Designing a minibinder against a PIN domain nuclease

The target is the PIN domain nuclease of a toxin-antitoxin system from Prosthecobacter debontii.

Target sequence: MNLLLDTQIFIWADQDKGKLSAAVQSAMEDRSNLLFISTASICEMQIKVQLGKLSIRKPLADLIEEYVSRDVLRVVPVYPEHTYALQQLPPLHRDPFDRLIVATALVEHSTILSVDEFVKQYAVPVIG

Starting binder sequence: SEEDELDEFLDELFDRFEEILEDLLQRADSINDQEFELLMEMFQILMAFEQAIEEEGNERHIKRYNKLMKMFAEIFKKVEKRNS

In silico complex, binder last:
Amino acid sequence: MNLLLDTQIFIWADQDKGKLSAAVQSAMEDRSNLLFISTASICEMQIKVQLGKLSIRKPLADLIEEYVSRDVLRVVPVYPEHTYALQQLPPLHRDPFDRLIVATALVEHSTILSVDEFVKQYAVPVIG
Amino acid sequence: SEEDELDEFLDELFDRFEEILEDLLQRADSINDQEFELLMEMFQILMAFEQAIEEEGNERHIKRYNKLMKMFAEIFKKVEKRNS
Repeated sequence: MNLLLDTQIFIWADQDKGKLSAAVQSAMEDRSNLLFISTASICEMQIKVQLGKLSIRKPLADLIEEYVSRDVLRVVPVYPEHTYALQQLPPLHRDPFDRLIVATALVEHSTILSVDEFVKQYAVPVIG
Repeated sequence: SEEDELDEFLDELFDRFEEILEDLLQRADSINDQEFELLMEMFQILMAFEQAIEEEGNERHIKRYNKLMKMFAEIFKKVEKRNS
């Protein structure tokens, strides 16, 4: 399966694996699955780091590269087709980064790893 | 309505980006590598919306998009001048 991590799942996977559910951990550890993160999540994390609202163990670019260089994680840029899919989403939730992640999953045919109850209400597969 | 939902989404995104860009513009002479990476990420995301905003034809969104693009250009120019 293609698995798209939401921002919070990535943070927990790096910093506090005990907060991940058994289902999420099993999905991430299954070597037949491909793990993805959106530039939207990277941007959200970088904003929080600059505001002092998120502490990470090393600079975010180096952290992402660590996972990418090990072939553990792949980065998905925000493309124009994601912005078109965004316009088709129902008005369930206002966080622009979360809506971009859902739109990305729709276009890329990915399953989202998330615990967010609003994300679970969209017409996308969710494991959380 | 769907139009109200899109307006609120773009307004929230643009508000978030504008706040950050105003701060970085004031401190352009001292932007570090992490802040520059954030600039590039925000720029990439904003560029992805260009065609959708133009096709929508909403003048308020077009004006805000253009304002943000001008702020990016000014920051990039100051960073380039610092490095020369």

All structures and binding outcomes here are computational predictions, and none was measured.

Design 1. Valine in place of Ile45, in the binder's second helix, was disfavored by the calculation and was dropped. Isoleucine had rested against the target's Thr39, Cys43 and Val78, whereas the valine design could not be placed reliably on the target. Valine is one carbon shorter, which suggests that this patch needs isoleucine's full reach.

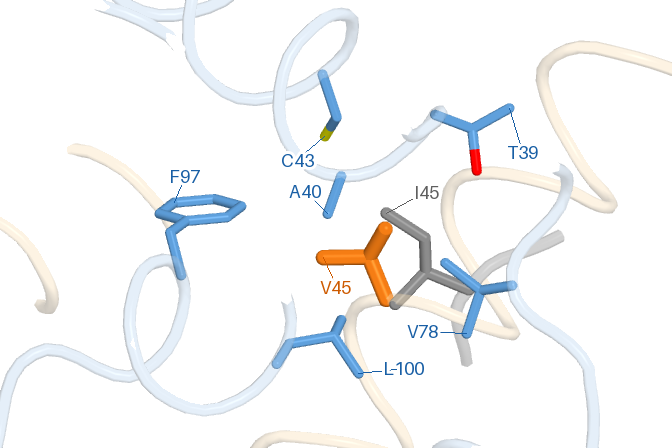
Valine (orange) in place of Ile45 (gray), with target residues in blue, including Thr39, Cys43 and Val78. Each close-up shows one of several predicted models, with close polar atoms joined by dashes; the text goes by what most predictions agree on, which may be fewer bonds.

Design 2. The calculation favored methionine in place of Glu41, in the second helix, making this the best design so far. Glutamate had lain against the target's Thr39, Ile42 and Cys43; methionine kept Ile42 and Cys43 and traded Thr39 for Gln46. A flexible nonpolar chain probably suits this uncharged surface better than a carboxylate, which is costly to remove from water.

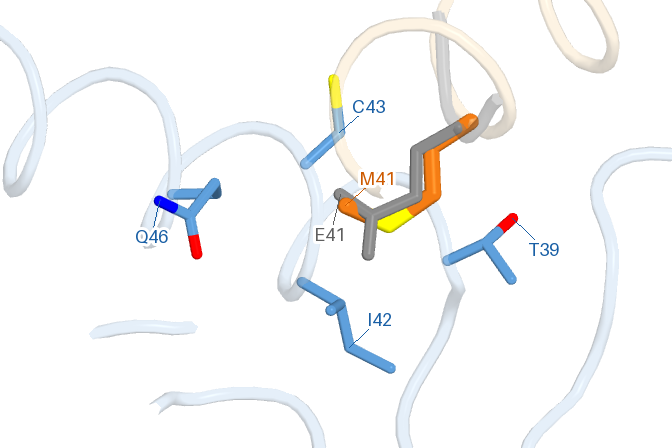
Methionine in place of Glu41, with target Thr39, Ile42, Cys43 and Gln46.

Design 3. Threonine in place of Leu38, in the second helix, was disfavored and set aside. Leucine had covered the target's Gln46 and Ile47, but the shorter, more polar threonine reached only Gln46. The binder's Met41 also lost Gln46, although its Ala48 gained target Pro80. Uncovering the hydrophobic Ile47 was a likely cost.

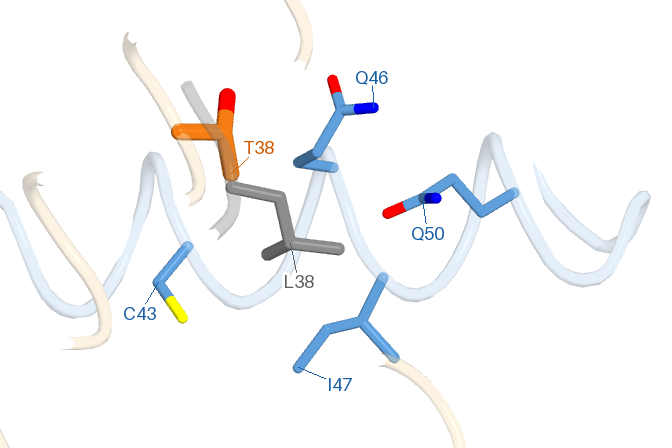
Threonine in place of Leu38, with target Cys43, Gln46, Ile47 and Gln50.

Design 4. Threonine in place of Arg16, in the first helix, together with leucine in place of Phe49, in the second, was strongly favored, and both were carried forward. Arginine had formed a salt bridge with the target's Asp95 and touched Pro96; threonine met Ile47 instead. Phenylalanine had contacted target Thr83, Leu86 and Leu100, of which leucine kept only Thr83. The binder's Ala48 gained a backbone hydrogen bond to Thr83. Smaller side chains may have let the helices settle more comfortably, but neither substitution can be credited alone.

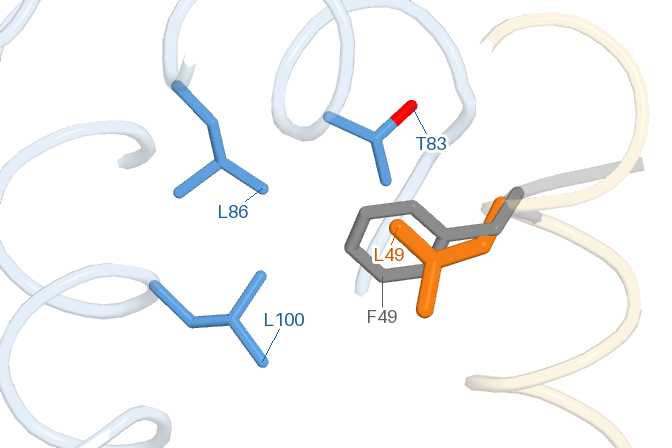
Leucine in place of Phe49, with target Thr83, Leu86 and Leu100.

Design 5. With glutamine in place of Asp23, in the first helix, the prediction was essentially unchanged, so aspartate stayed. It had made no lasting target contact, and glutamine only grazed the target's Gln50 and Leu51, apparently too lightly to matter.

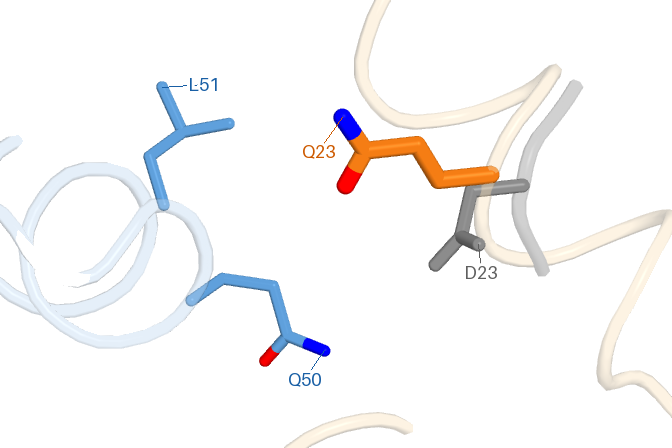
Glutamine in place of Asp23, with target Gln50 and Leu51.

Design 6. Aspartate in place of Glu35, in the second helix, was neither favored nor disfavored, and was not kept. The shorter acid preserved the hydrogen bond to the target's Gln50 but no longer lay along that residue. Elsewhere, the binder's Glu8 gained contact with target Arg94. Either acid seemed adequate here.

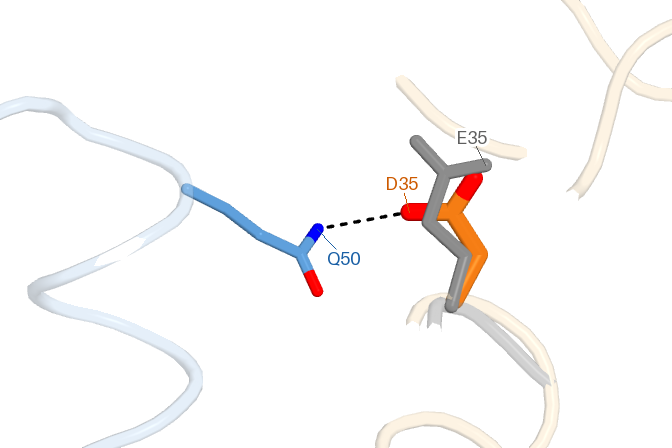
Aspartate in place of Glu35, with target Gln50.

Design 7. The calculation strongly disfavored isoleucine in place of Ala48, in the second helix, and alanine was retained. Alanine had nestled against the target's Val78, Tyr79 and Pro80, with a backbone hydrogen bond to Thr83. With isoleucine, no dependable bound arrangement emerged. A bulky, branched side chain probably cannot fit where the helix comes so close to the target.

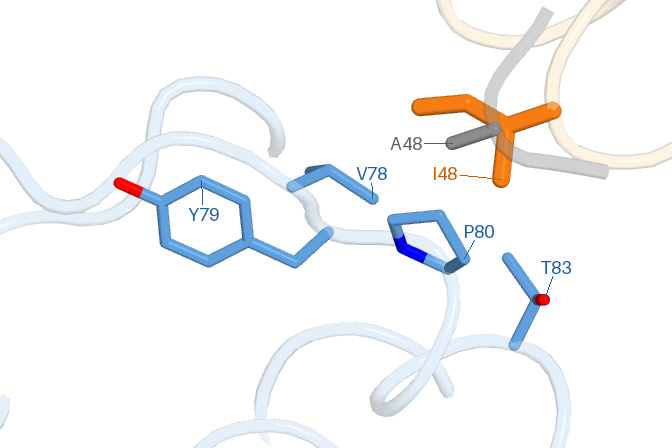
Isoleucine in place of Ala48, with target Val78, Tyr79, Pro80 and Thr83.

Design 8. Glycine in place of Leu38 was strongly disfavored and was discarded. In the best design so far, leucine spanned the target's Gln46, Ile47 and Gln50. Glycine merely brushed Gln46, and the binder's Glu35 lost its hydrogen bond to Gln50. Together with the milder setback from threonine, this suggested a need for nonpolar bulk, though glycine may also have loosened the helix.

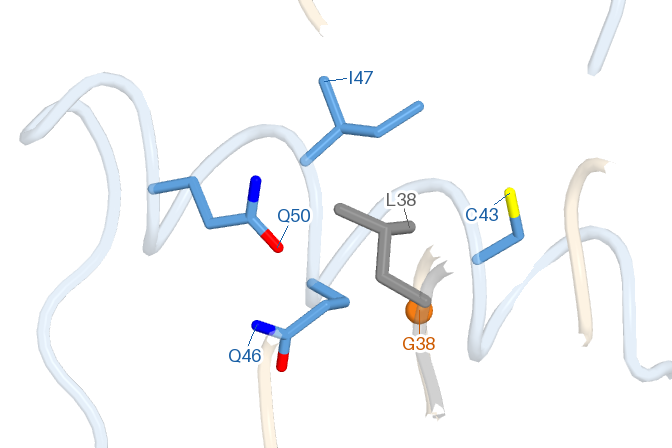
Glycine in place of Leu38, with target Cys43, Gln46, Ile47 and Gln50.

Design 9. Glutamate in place of Thr16 was disfavored, so threonine remained. Threonine had sat against the target's Ile47, while glutamate only skimmed Ile47, Pro96 and Phe97. The binder's Ile20 lost target Ile47 and Leu51, and a salt bridge gained between binder Glu8 and target Arg94 did not compensate. A negative charge is plausibly unwelcome among these nonpolar residues.

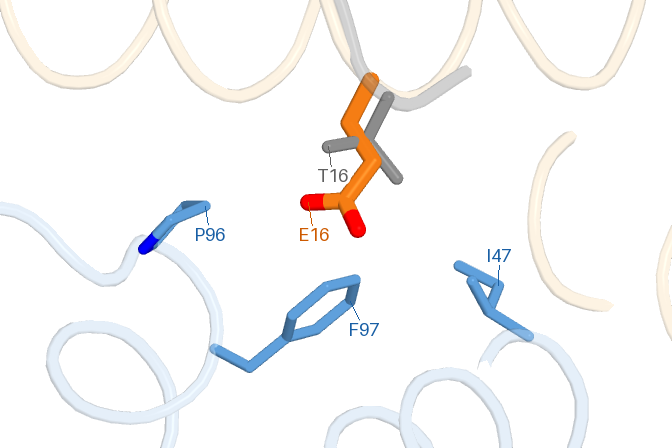
Glutamate in place of Thr16, with target Ile47, Pro96 and Phe97.

Design 10. The calculation was indifferent to lysine in place of Asp33, in the second helix, and it was not adopted. Neither residue held a contact with the target, which probably explains why reversing the charge mattered so little.

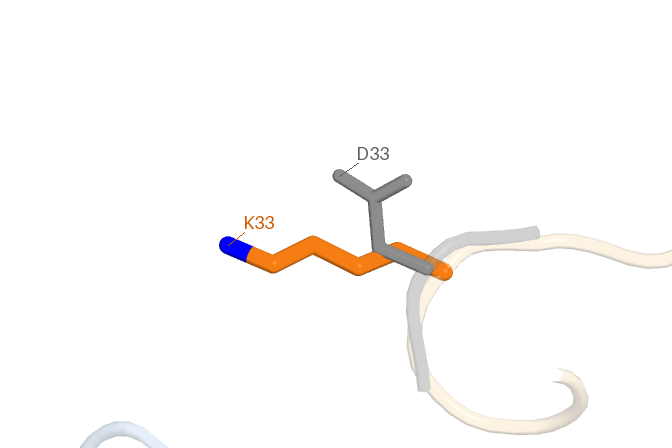
Lysine in place of Asp33, with no target residue near enough to draw.

Design 11. Tyrosine in place of Phe17, in the first helix, combined with glycine in place of Ala48, was strongly disfavored, and neither was kept. The complex could no longer be modelled with confidence. Phenylalanine had lightly touched the target's Cys43, Ile47 and Phe97, a nonpolar setting that may not accept a hydroxyl. Glycine removed the methyl group facing target Val78, Tyr79 and Pro80 and made the helix more flexible. Either could have been responsible.

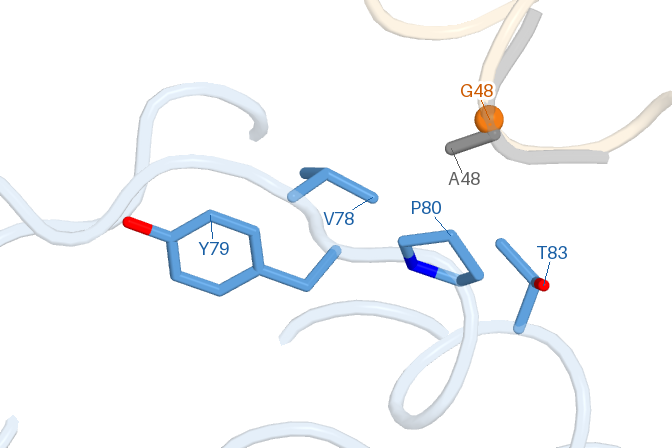
Glycine in place of Ala48, with target Val78, Tyr79, Pro80 and Thr83.

Design 12. Methionine in place of Leu13, in the first helix, was strongly disfavored and went no further. Leucine had fitted against the target's Pro96 and Phe97; methionine held only Pro96, although the binder's Gln34 gained a backbone hydrogen bond to target Gln46. Both side chains are nonpolar, so leucine's branched shape probably mattered for meeting the aromatic ring.

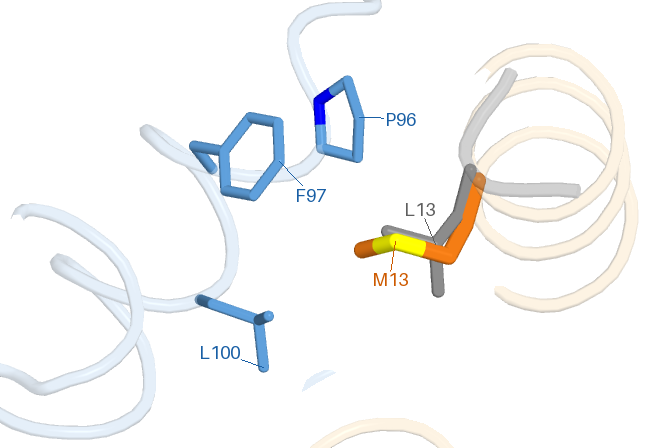
Methionine in place of Leu13, with target Pro96, Phe97 and Leu100.

Design 13. Asparagine in place of Arg27, in the first helix, left the prediction about level, and arginine stayed. A faint contact with the target's Gln50 disappeared, while binder Glu8 gained a salt bridge with target Arg94. This position appeared peripheral.

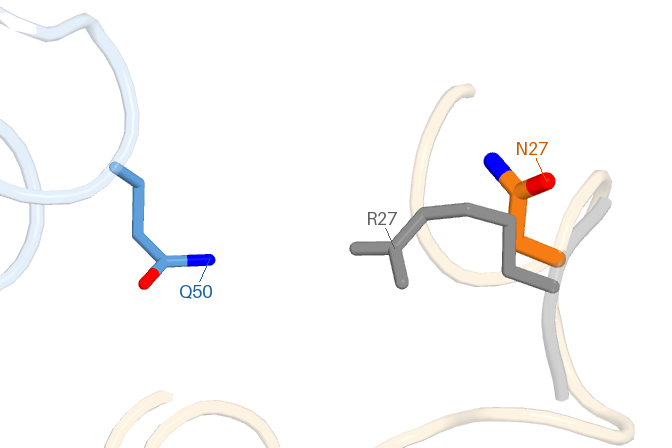
Asparagine in place of Arg27, with target Gln50.

Design 14. Leucine in place of Ala52, in the second helix, was favored and gave a new best design so far. Alanine had touched only the target's Tyr84, whereas leucine extended across Thr83, Tyr84 and Gln87. Elsewhere, binder Leu6 lost Gln87 and binder Glu8 gained the Arg94 salt bridge. That bridge had also appeared in designs that did not improve, so broader coverage of the target helix was the likelier benefit.

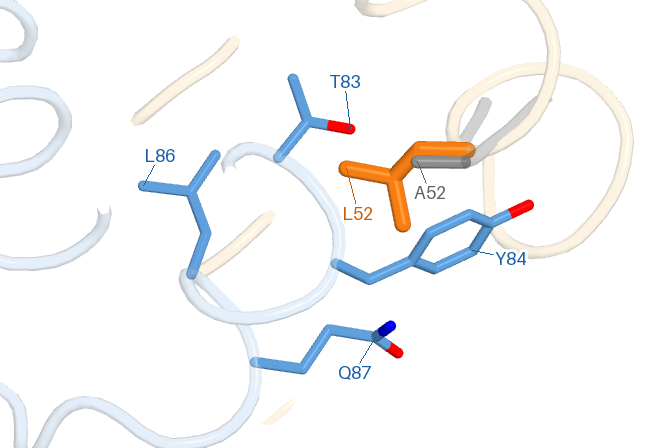
Leucine in place of Ala52, with target Thr83, Tyr84, Leu86 and Gln87.

Design 15. The calculation strongly disfavored valine in place of Leu13 paired with methionine in place of Gln44, in the second helix, and both were dropped. Valine kept the target's Pro96 but lost Phe97, as did the binder's Phe17. Methionine could not replace glutamine's hydrogen bond to the backbone of target Val78 and found no stable contact. The loss of Phe97 echoed design 12, but the two substitutions' effects could not be separated.

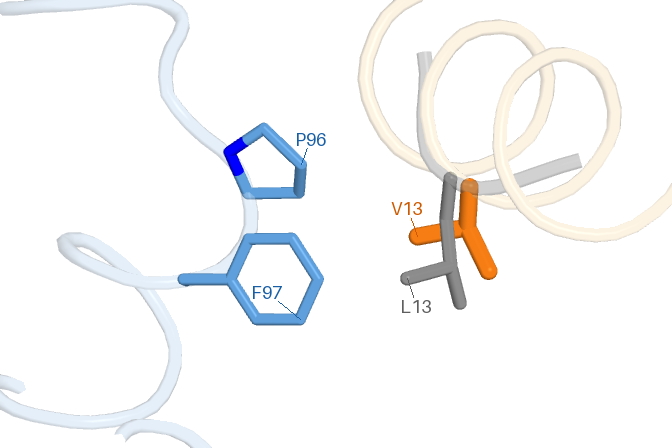
Valine in place of Leu13, with target Pro96 and Phe97.

Design 16. Phenylalanine in place of Glu37, in the second helix, was favored and was carried forward. Glutamate had scarcely reached the target's Ala61; the ring lay against Ile42, Gln46, Leu60 and Ala61, probably burying a largely hydrophobic patch. Binder Gln44 gained a hydrogen bond to target Thr39 and contact with Pro77, and binder Glu55 met Tyr84. The design improved despite losing the Arg94 salt bridge and the contacts of binder Thr16 with Ile47 and binder Ile20 with Leu51.

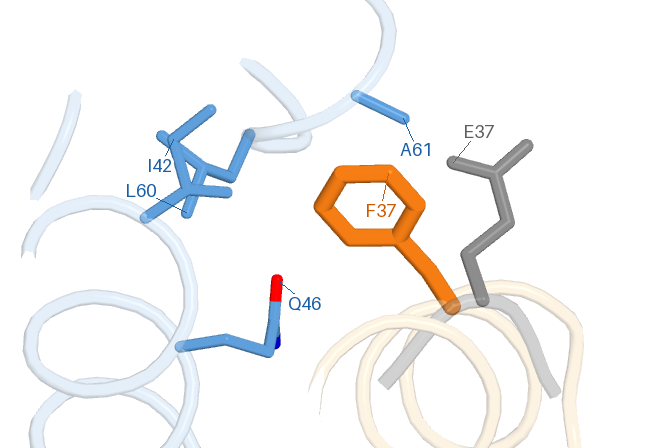
Phenylalanine in place of Glu37, with target Ile42, Gln46, Leu60 and Ala61.

Design 17. Aspartate in place of Glu12, in the first helix, with valine in place of Ile53, in the second, made no clear difference to the calculation, and neither was adopted. Both acids touched the target's Pro96, and position 53 stayed off the interface. The hydrogen bond from binder Gln51 to target Tyr84 gave way to one involving backbone, and binder Glu55 lost its contact with that tyrosine. Together, these conservative substitutions appeared tolerated.

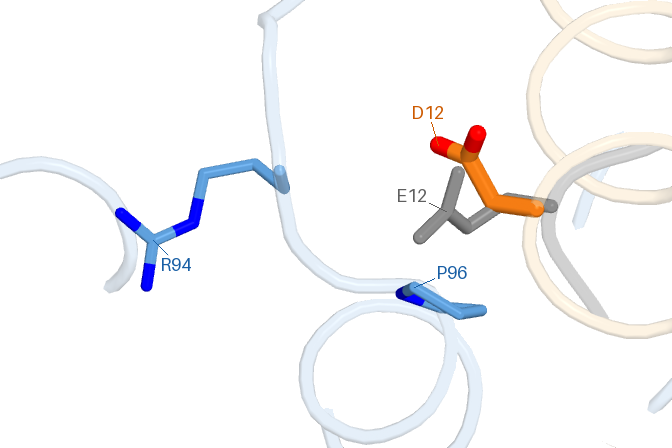
Aspartate in place of Glu12, with target Arg94 and Pro96.

Design 16 was the best overall, carrying Thr16, Phe37, Met41, Leu49 and Leu52. The calculation favored it strongly over the starting binder and modelled its interface with confidence.

Final binder sequence: SEEDELDEFLDELFDTFEEILEDLLQRADSINDQEFFLLMMMFQILMALEQLIEEEGNERHIKRYNKLMKMFAEIFKKVEKRNS

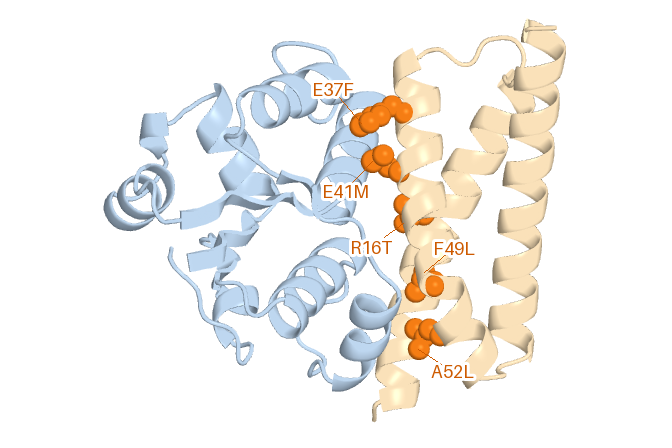
The final complex, with the target pale blue, the binder pale orange and the substituted side chains as orange spheres.

For this target, the predictions favor a largely nonpolar face with closely matched side chains. On the binder's second helix, that means an aromatic ring at 37, methionine at 41, leucine at 38 and isoleucine at 45, covering the target's Ile42, Cys43, Ile47, Leu60 and Val78. Position 48 suits alanine, while 52 has room for leucine beside target Tyr84. Binder Gln44 and Gln51 supply modelled hydrogen bonds to the target's Val78 backbone and Tyr84.

On the first helix, the predictions favor leucine at 13, against target Pro96 and Phe97. Binder Phe9 and the salt bridge from binder Glu5 to target Arg99 persisted but were never varied, and Thr16 and Leu49 were favored as a pair. The calculations argue against shrinking 38 or 45, adding bulk at 48, reshaping 13, or placing glutamate at 16, 37 or 41. Polar substitutions at peripheral positions 23, 27 and 33 made little predicted difference.